The target was a hemerythrin-like domain-containing protein from Bacteroidota.

Target sequence: MFTWNEKYSVGFDEIDTQHKKFLILTDEVRDLIGKGEHENTVLNKVNELFNYAKWHFDTENIYMKKCRYEYVEEHSNEHKKIIEKIQVLRNDLGKFDADFGTELMLLVKDWFLNHLLTTDRKLYNCIKERNMEDEIIFDK

Starting minibinder sequence: GIEEIIEEIREAVRNRDRARYERAVDELERRVAIASLEDPELERRYLAALEALGHDPDPDVGFAGRRLYFRALARIAKLRQ

Here is the predicted structure of the unmutated complex.
Amino acid sequence: MFTWNEKYSVGFDEIDTQHKKFLILTDEVRDLIGKGEHENTVLNKVNELFNYAKWHFDTENIYMKKCRYEYVEEHSNEHKKIIEKIQVLRNDLGKFDADFGTELMLLVKDWFLNHLLTTDRKLYNCIKERNMEDEIIFDK
Amino acid sequence: GIEEIIEEIREAVRNRDRARYERAVDELERRVAIASLEDPELERRYLAALEALGHDPDPDVGFAGRRLYFRALARIAKLRQ
């Protein structure tokens, strides 16, 4: 039941759409766990979230590289922390009761939302200030 | 068709041909907008092709595909408001 708030926007519709999909996937995992869905069904959705997160963070790594962004390490460390939490659930799904699993996903969601408001905002403001949106594909 | 326009985009990116890329993307986005209003099956096929382009092993092609896919999703959502 996530409701998007425009304060989470980074000013690029395609990136905002990627962020929304991440949040939707976290809610779907949480819902499946909370309903007591079969372990294989939950694991499939967790794998979808994991792979999507890596795909999205790869997009941001490309932006950081092309912009010669000063705070690459800080940003990448936040990505790593989010991935590690998803990986805990992915690796140990059968060991957790539903309450722990749903709370872990809520933690992932809250960390990601804070990431948008802080670390991502800095990156995408830098991209806007340097006018790099379309140059990334064709920059040597 | 779908395959031809996707290949045009892929080749434009591989060859670093910005003008060719821009023309192909303009045409692609026009076709996706029309499909989203008139032909849900065709829309689905375009979106699947763009998603697949976003996974291209060439990093520049994959990046372009991801941008186009999510831009298409955002625009379709706006058209349906």

All structures and changes in binding described here were computed, not measured.

The first mutant was R16N/E22R. Binder Arg16, in a loop, had hydrogen-bonded to the backbone of target Ile137 and Asp139 and rested against Phe138, while Glu22, in binder helix 2, had no stable partner. The prediction was a gain in affinity, and this mutant became the template for subsequent swaps. Asn16 only grazed the target, but Arg22 formed a salt bridge with target Asp134, and binder helix 4 gained contacts with target Glu14, Tyr63 and Lys66. A positive charge plausibly suited this acidic stretch, although neither swap was tested alone.

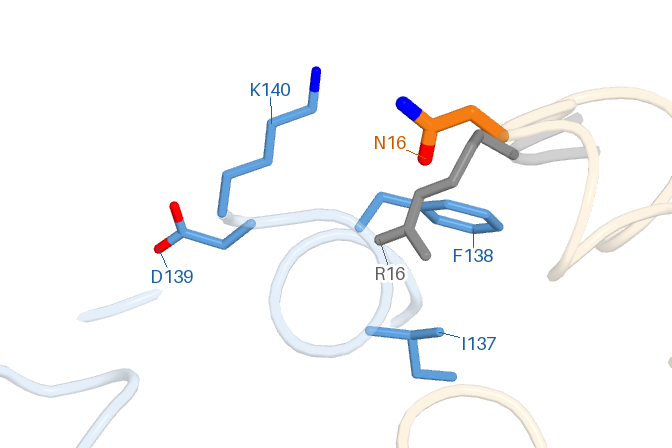
R16N, with the old side chain in gray, the new one in orange, and target Ile137, Phe138, Asp139 and Lys140 in blue. Each close-up shows one of several predicted models, with close polar atoms joined by dashes; a bond that most other predictions lack is treated as absent in the text.

R18W/L73I replaced binder Arg18, which had paired with target Glu135 and lain against Phe138, and binder Leu73, which had touched target Thr17. The computed outcome for binding was a steep decline. The mutant could not be placed reliably on the target, leaving its contacts unknown. Loss of the salt bridge or a poorly fitting β-branched isoleucine could have been responsible.

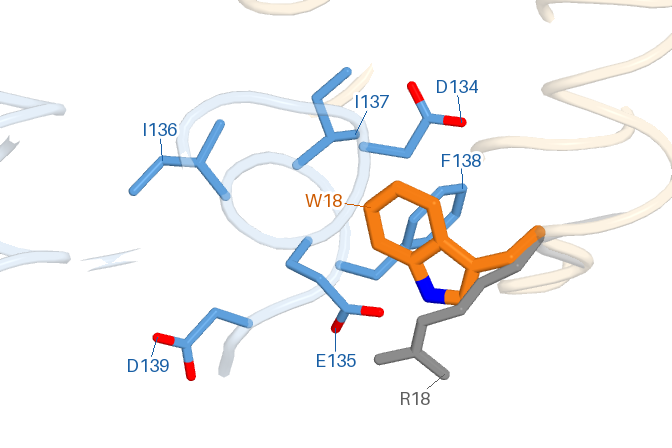
R18W overlaid on the template's pose, beside target Asp134 to Asp139.

R66K/F70L altered binder helix 4, where Arg66 had engaged target Trp55, Asp58 and Thr59, and Phe70 had nestled among target Glu14, Thr17, Gln18, Tyr52 and Trp55. The modelled grip was greatly loosened, and no dependable binding geometry emerged. Both swaps were chemically conservative, but lysine offers fewer hydrogen bonds than arginine and leucine lacks an aromatic face, so either may have mattered.

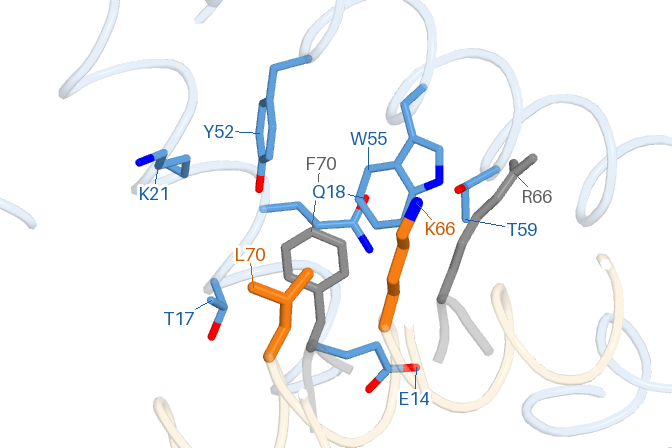
R66K and F70L with target Glu14, Thr17, Gln18, Tyr52, Trp55 and Thr59.

Binder Arg71 had leaned on target Glu14. With R71N, the binder was expected to bind more tightly, and this mutant became the template. Asn71 kept that contact and added a hydrogen bond to the Glu14 backbone, while binder Arg67 also settled against the same glutamate. The short amide probably matched the distance to the target's main chain better than arginine had.

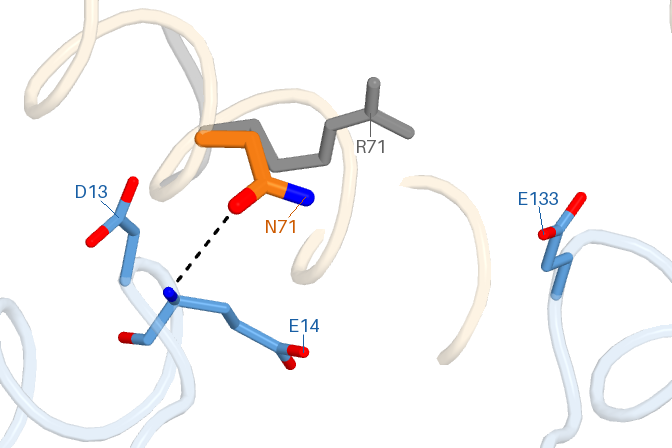
R71N beside target Asp13, Glu14 and Glu133.

R67Y replaced a binder arginine that had formed a salt bridge with target Glu14, hydrogen-bonded to Tyr63 and touched Ile136. Evaluated against the target, it gave a predicted loss in affinity. Tyr67 lay against target Glu14 and Ile137 without either polar interaction, and the bridge from binder Arg18 to target Glu135 also disappeared. Ring packing apparently could not make up for the charged group.

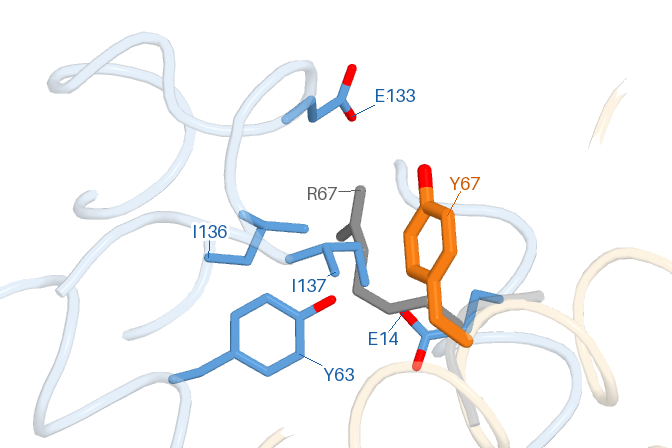
R67Y among target Glu14, Tyr63, Glu133, Ile136 and Ile137.

In D26E/F63L, binder Asp26 had made no lasting target contact, whereas Phe63 had occupied a largely hydrophobic patch of target Ile62, Tyr63, Lys66, Ile136 and Ile137. The predicted outcome was an improvement in binding, and both swaps entered the template. Leu63 touched the same residues, and binder Asp60 gained a salt bridge with target Lys66. A smaller side chain may have let that pair approach, but the gain could not be assigned to either swap.

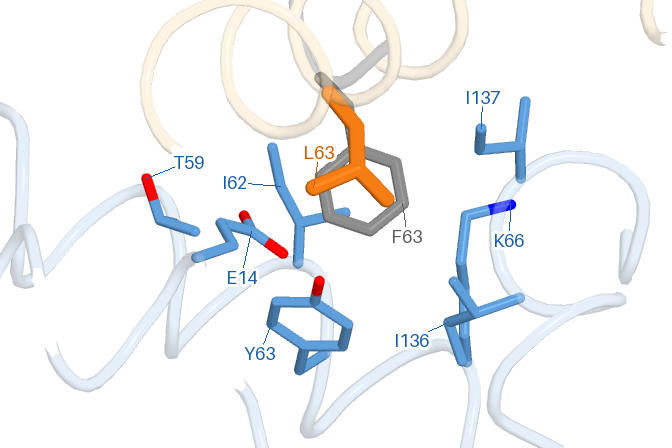
F63L with target Ile62, Tyr63, Lys66, Ile136 and Ile137.

The binder was next altered by V25A/D60E. Its Val25 had no regular partner on the target, and its Asp60 had bridged target Lys66 and Lys140. The computed grip was loosened. Glu60 held only Lys66, and binder Leu63 lost contact with target Ile62. The longer acid may have been poorly placed to serve both lysines, though a contribution from Ala25 was not excluded.

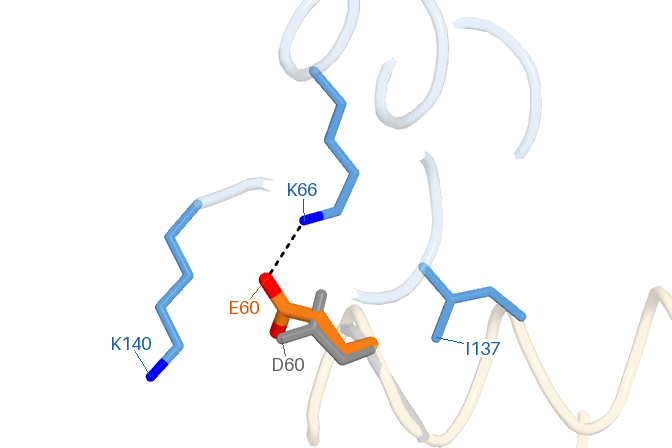
D60E near target Lys66, Ile137 and Lys140.

R67N changed the binder arginine that, in this template, had reached the backbone of target Glu133 as well as Glu14, Tyr63 and Ile136. The mutant was expected to bind far less tightly. Asn67 still touched target Glu14 and hydrogen-bonded to Tyr63, but the salt bridge and the other contacts were gone. This suggested that the position needed charge and reach in addition to polarity.

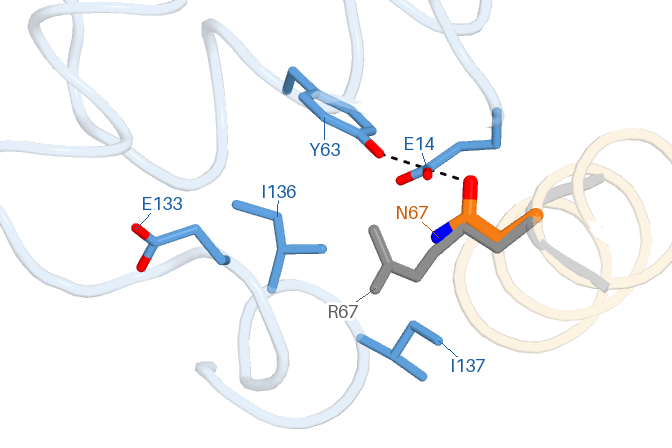
R67N with target Glu14, Tyr63, Glu133 and Ile136.

N71R restored the binder's original arginine in place of the asparagine bonded to the backbone of target Glu14. The calculation indicated a loss in affinity. Arg71 touched Glu14 without the hydrogen bond, and binder Arg67 no longer packed against that residue. This mirrored R71N and supported the inference that the backbone bond and neighboring packing were useful.

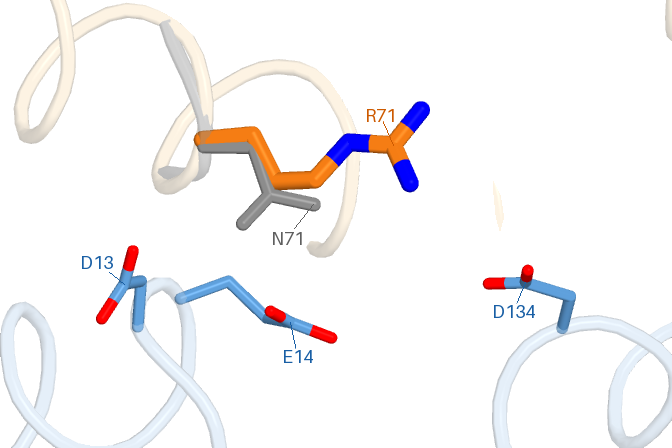
N71R beside target Asp13, Glu14 and Asp134.

H55F was made in binder helix 3, where His55 had rested on target Trp55. Predicted binding declined sharply. Phe55 still met the tryptophan, but binder Leu63 lost its contacts with target Lys66 and Ile137. The larger, nonpolar ring may have shifted the binder, although the local contacts did not explain so large an effect.

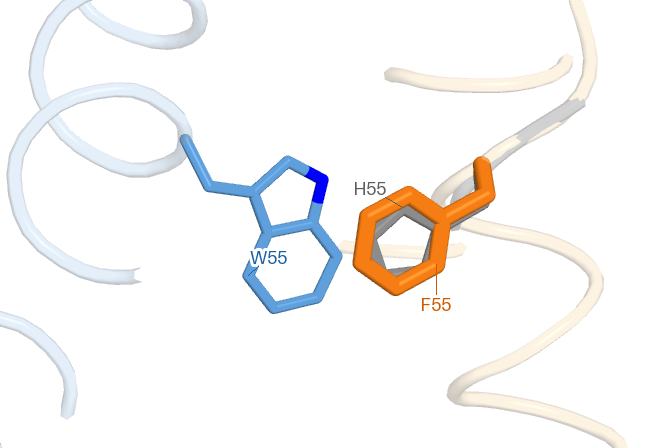
H55F next to target Trp55.

E29A/L63E changed binder Glu29, which had no persistent target contact, and Leu63, which had sat against target Ile62, Tyr63, Lys66, Ile136 and Ile137. The modelled hold on the target was much weakened, and the bound arrangement became uncertain. Burying a carboxylate among hydrophobic side chains was the likelier cause, despite the nearby lysine, but the swaps were not separated.

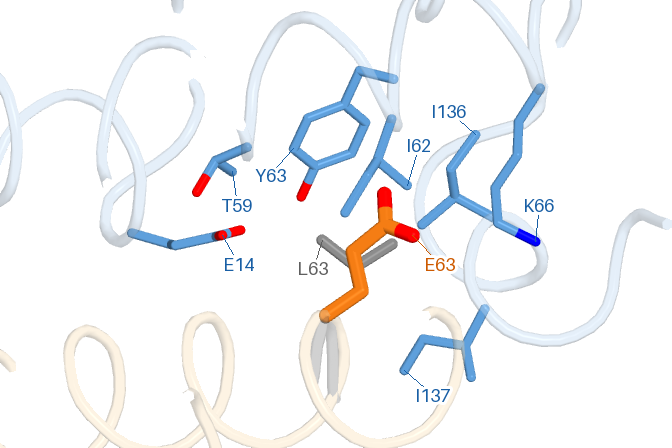
L63E superimposed on the template's pose, with target Ile62, Tyr63, Lys66, Ile136 and Ile137.

V25A/L63F combined a swap at the binder's noncontacting Val25 with replacement of Leu63 on that same patch. The mutant was expected to bind about as tightly as the template, which was retained. Phe63 reached the same partners as leucine, while binder Arg18 lost its bridge to target Glu135. Unless the swaps offset each other, the patch accepted either hydrophobic residue, and D60E was the more probable cause of the decline with V25A/D60E.

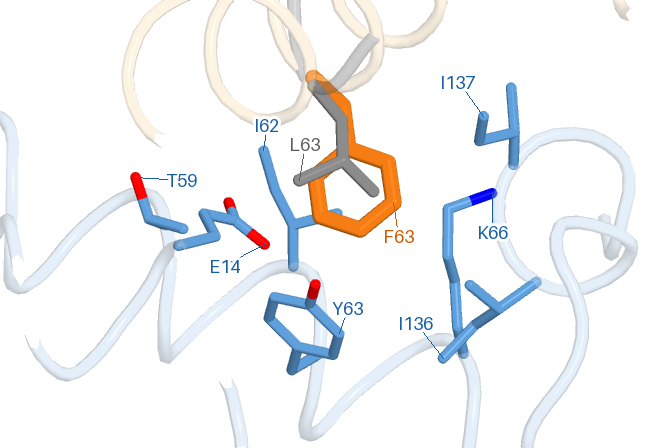
L63F among target Ile62, Tyr63, Lys66, Ile136 and Ile137.

Y21F/F70R replaced two binder aromatics: Tyr21 had lain on target Ile137 and Phe138, and Phe70 had filled the site around target Gln18, Tyr52 and Trp55. A large loss in affinity was predicted, with no trustworthy placement of the binder. Putting a charge into an aromatic packing site seemed more disruptive than removing a hydroxyl, though either could have contributed.

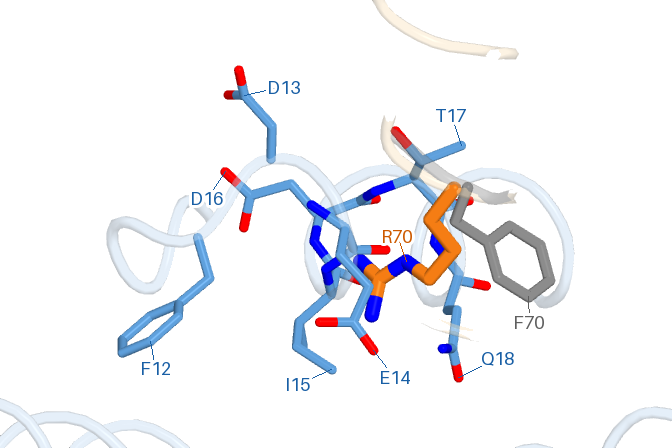
F70R laid onto the template's pose, alongside target Phe12 to Gln18.

In E51N/R67I, binder Glu51 had only brushed target Trp55, while Arg67 had linked target Glu14, Tyr63, Glu133 and Ile136. The computed result was a marked decline in binding. Asn51 remained peripheral, and Ile67 touched target Glu14 and Ile137 without polar bonds. Together with the tyrosine and asparagine mutants, this pointed to loss of the arginine's network as the probable cause.

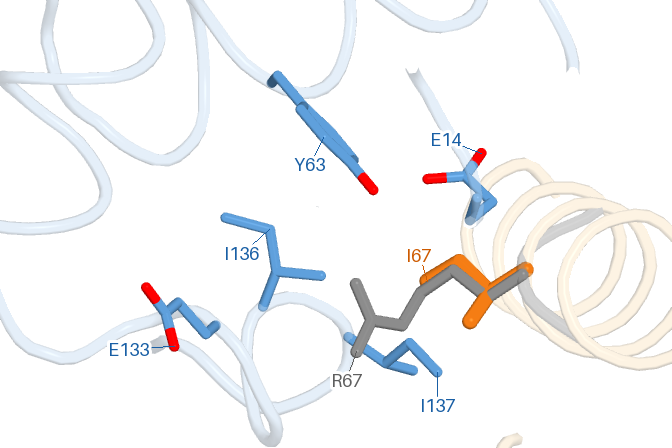
R67I near target Glu14, Tyr63, Glu133, Ile136 and Ile137.

E51Q/A64L altered binder Glu51, at the edge of target Trp55, and binder Ala64, which had sat against target Ile137. The predicted grip was greatly loosened. Gln51 stayed marginal, and Leu64 reached both target Ile137 and Phe138. Other contacts appeared nearby, but binder Tyr21 lost target Ile137 and binder Arg67 lost target Ile136. The bulkier leucine may have crowded out these neighbors, although it was not tested alone.

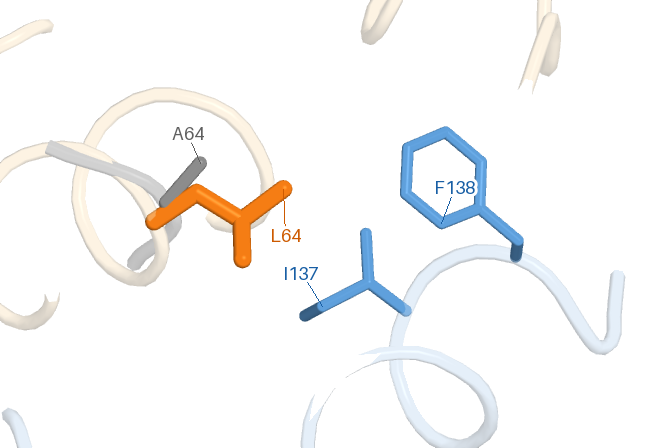
A64L beside target Ile137 and Phe138.

A64P replaced the same binder alanine facing target Ile137. With this swap, the binder was expected to bind less tightly. Pro64 kept the contact, but binder Leu63 and Arg67 parted from target Ile137 and Ile136, respectively. Proline may have distorted the early part of helix 4; like leucine, it seemed to disturb packing that alanine allowed.

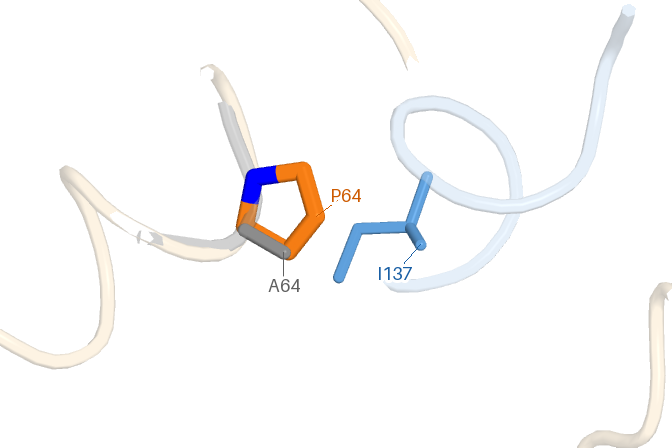
A64P next to target Ile137.

In P59F/L63F, binder Pro59 had scarcely reached target Ile62, and binder Leu63 had covered the hydrophobic patch. The mutant showed a large computed loss in affinity. Phe59 packed against target Ile62 and Phe63 kept the leucine's partners, but binder Arg67 lost target Ile136. Because L63F had been tolerated alongside V25A, suspicion fell on Phe59 or on the two rings together, perhaps through crowding or loss of a proline that shaped the start of helix 4.

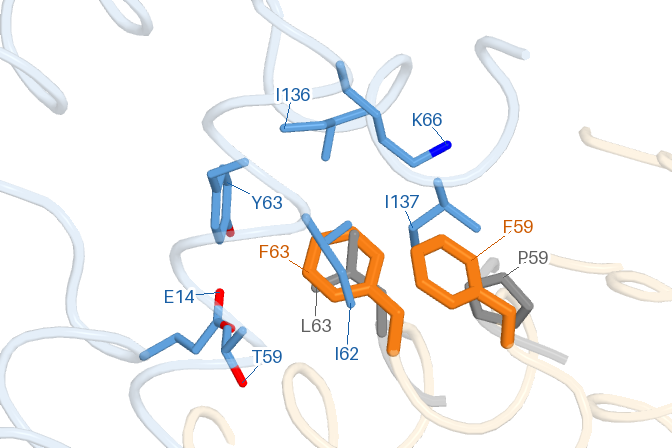
P59F and L63F with target Thr59, Ile62, Tyr63, Lys66, Ile136 and Ile137.

D17E/F70D changed binder Asp17, a loop residue skimming target Phe138, and binder Phe70, whose ring had contacted target Glu14, Thr17, Gln18, Tyr52 and Trp55. The modelled outcome for binding was a severe decline. Glu17 remained at the fringe. Asp70 hydrogen-bonded to target Gln18, Tyr52 and Trp55, but most of the ring's packing vanished, as did the backbone hydrogen bond from binder Gly54 to target Trp55. The new bonds probably could not repay the lost packing and the cost of stripping water from a carboxylate.

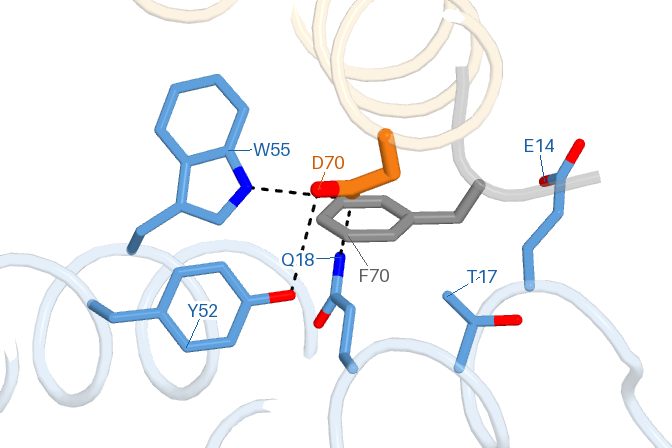
F70D among target Glu14, Thr17, Gln18, Tyr52 and Trp55.

The best design overall carried R16N/E22R/D26E/F63L/R71N. It was predicted to bind far better than the starting minibinder, and its interface was modelled with confidence.

Final sequence: GIEEIIEEIREAVRNNDRARYRRAVEELERRVAIASLEDPELERRYLAALEALGHDPDPDVGLAGRRLYFNALARIAKLRQ

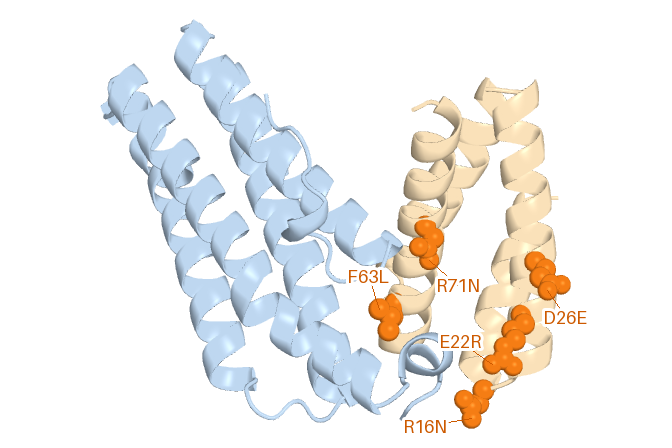
The final complex, with the target in pale blue, the binder in pale orange and side chains that differ from the start as orange spheres.

Overall, the predictions favored an interface carried by binder helix 4. Its packing positions called for phenylalanine at 70, against target Tyr52 and Trp55 and their neighbors; leucine or phenylalanine at 63, on the patch around target Ile62 and Ile136; and a small alanine at 64, against target Ile137. Its polar positions favored arginine at 67 for target Glu14, Tyr63 and Glu133, and asparagine at 71 for the Glu14 backbone. Evidence from paired swaps also supported arginine at 66 for target Asp58 and aspartate at 60 for target Lys66 and Lys140. Outside that helix, histidine was preferred to phenylalanine at binder position 55, and the best model placed binder Arg18 and Arg22 against target Glu135, with binder Tyr21 on target Ile137 and Phe138.

The predictions disfavored mutants with a charge at binder position 63 or 70, a neutral residue at 67, added bulk at 59 or 64, or proline at 64. New contacts did not improve predicted binding when they came at the expense of the packing and salt bridges around helix 4.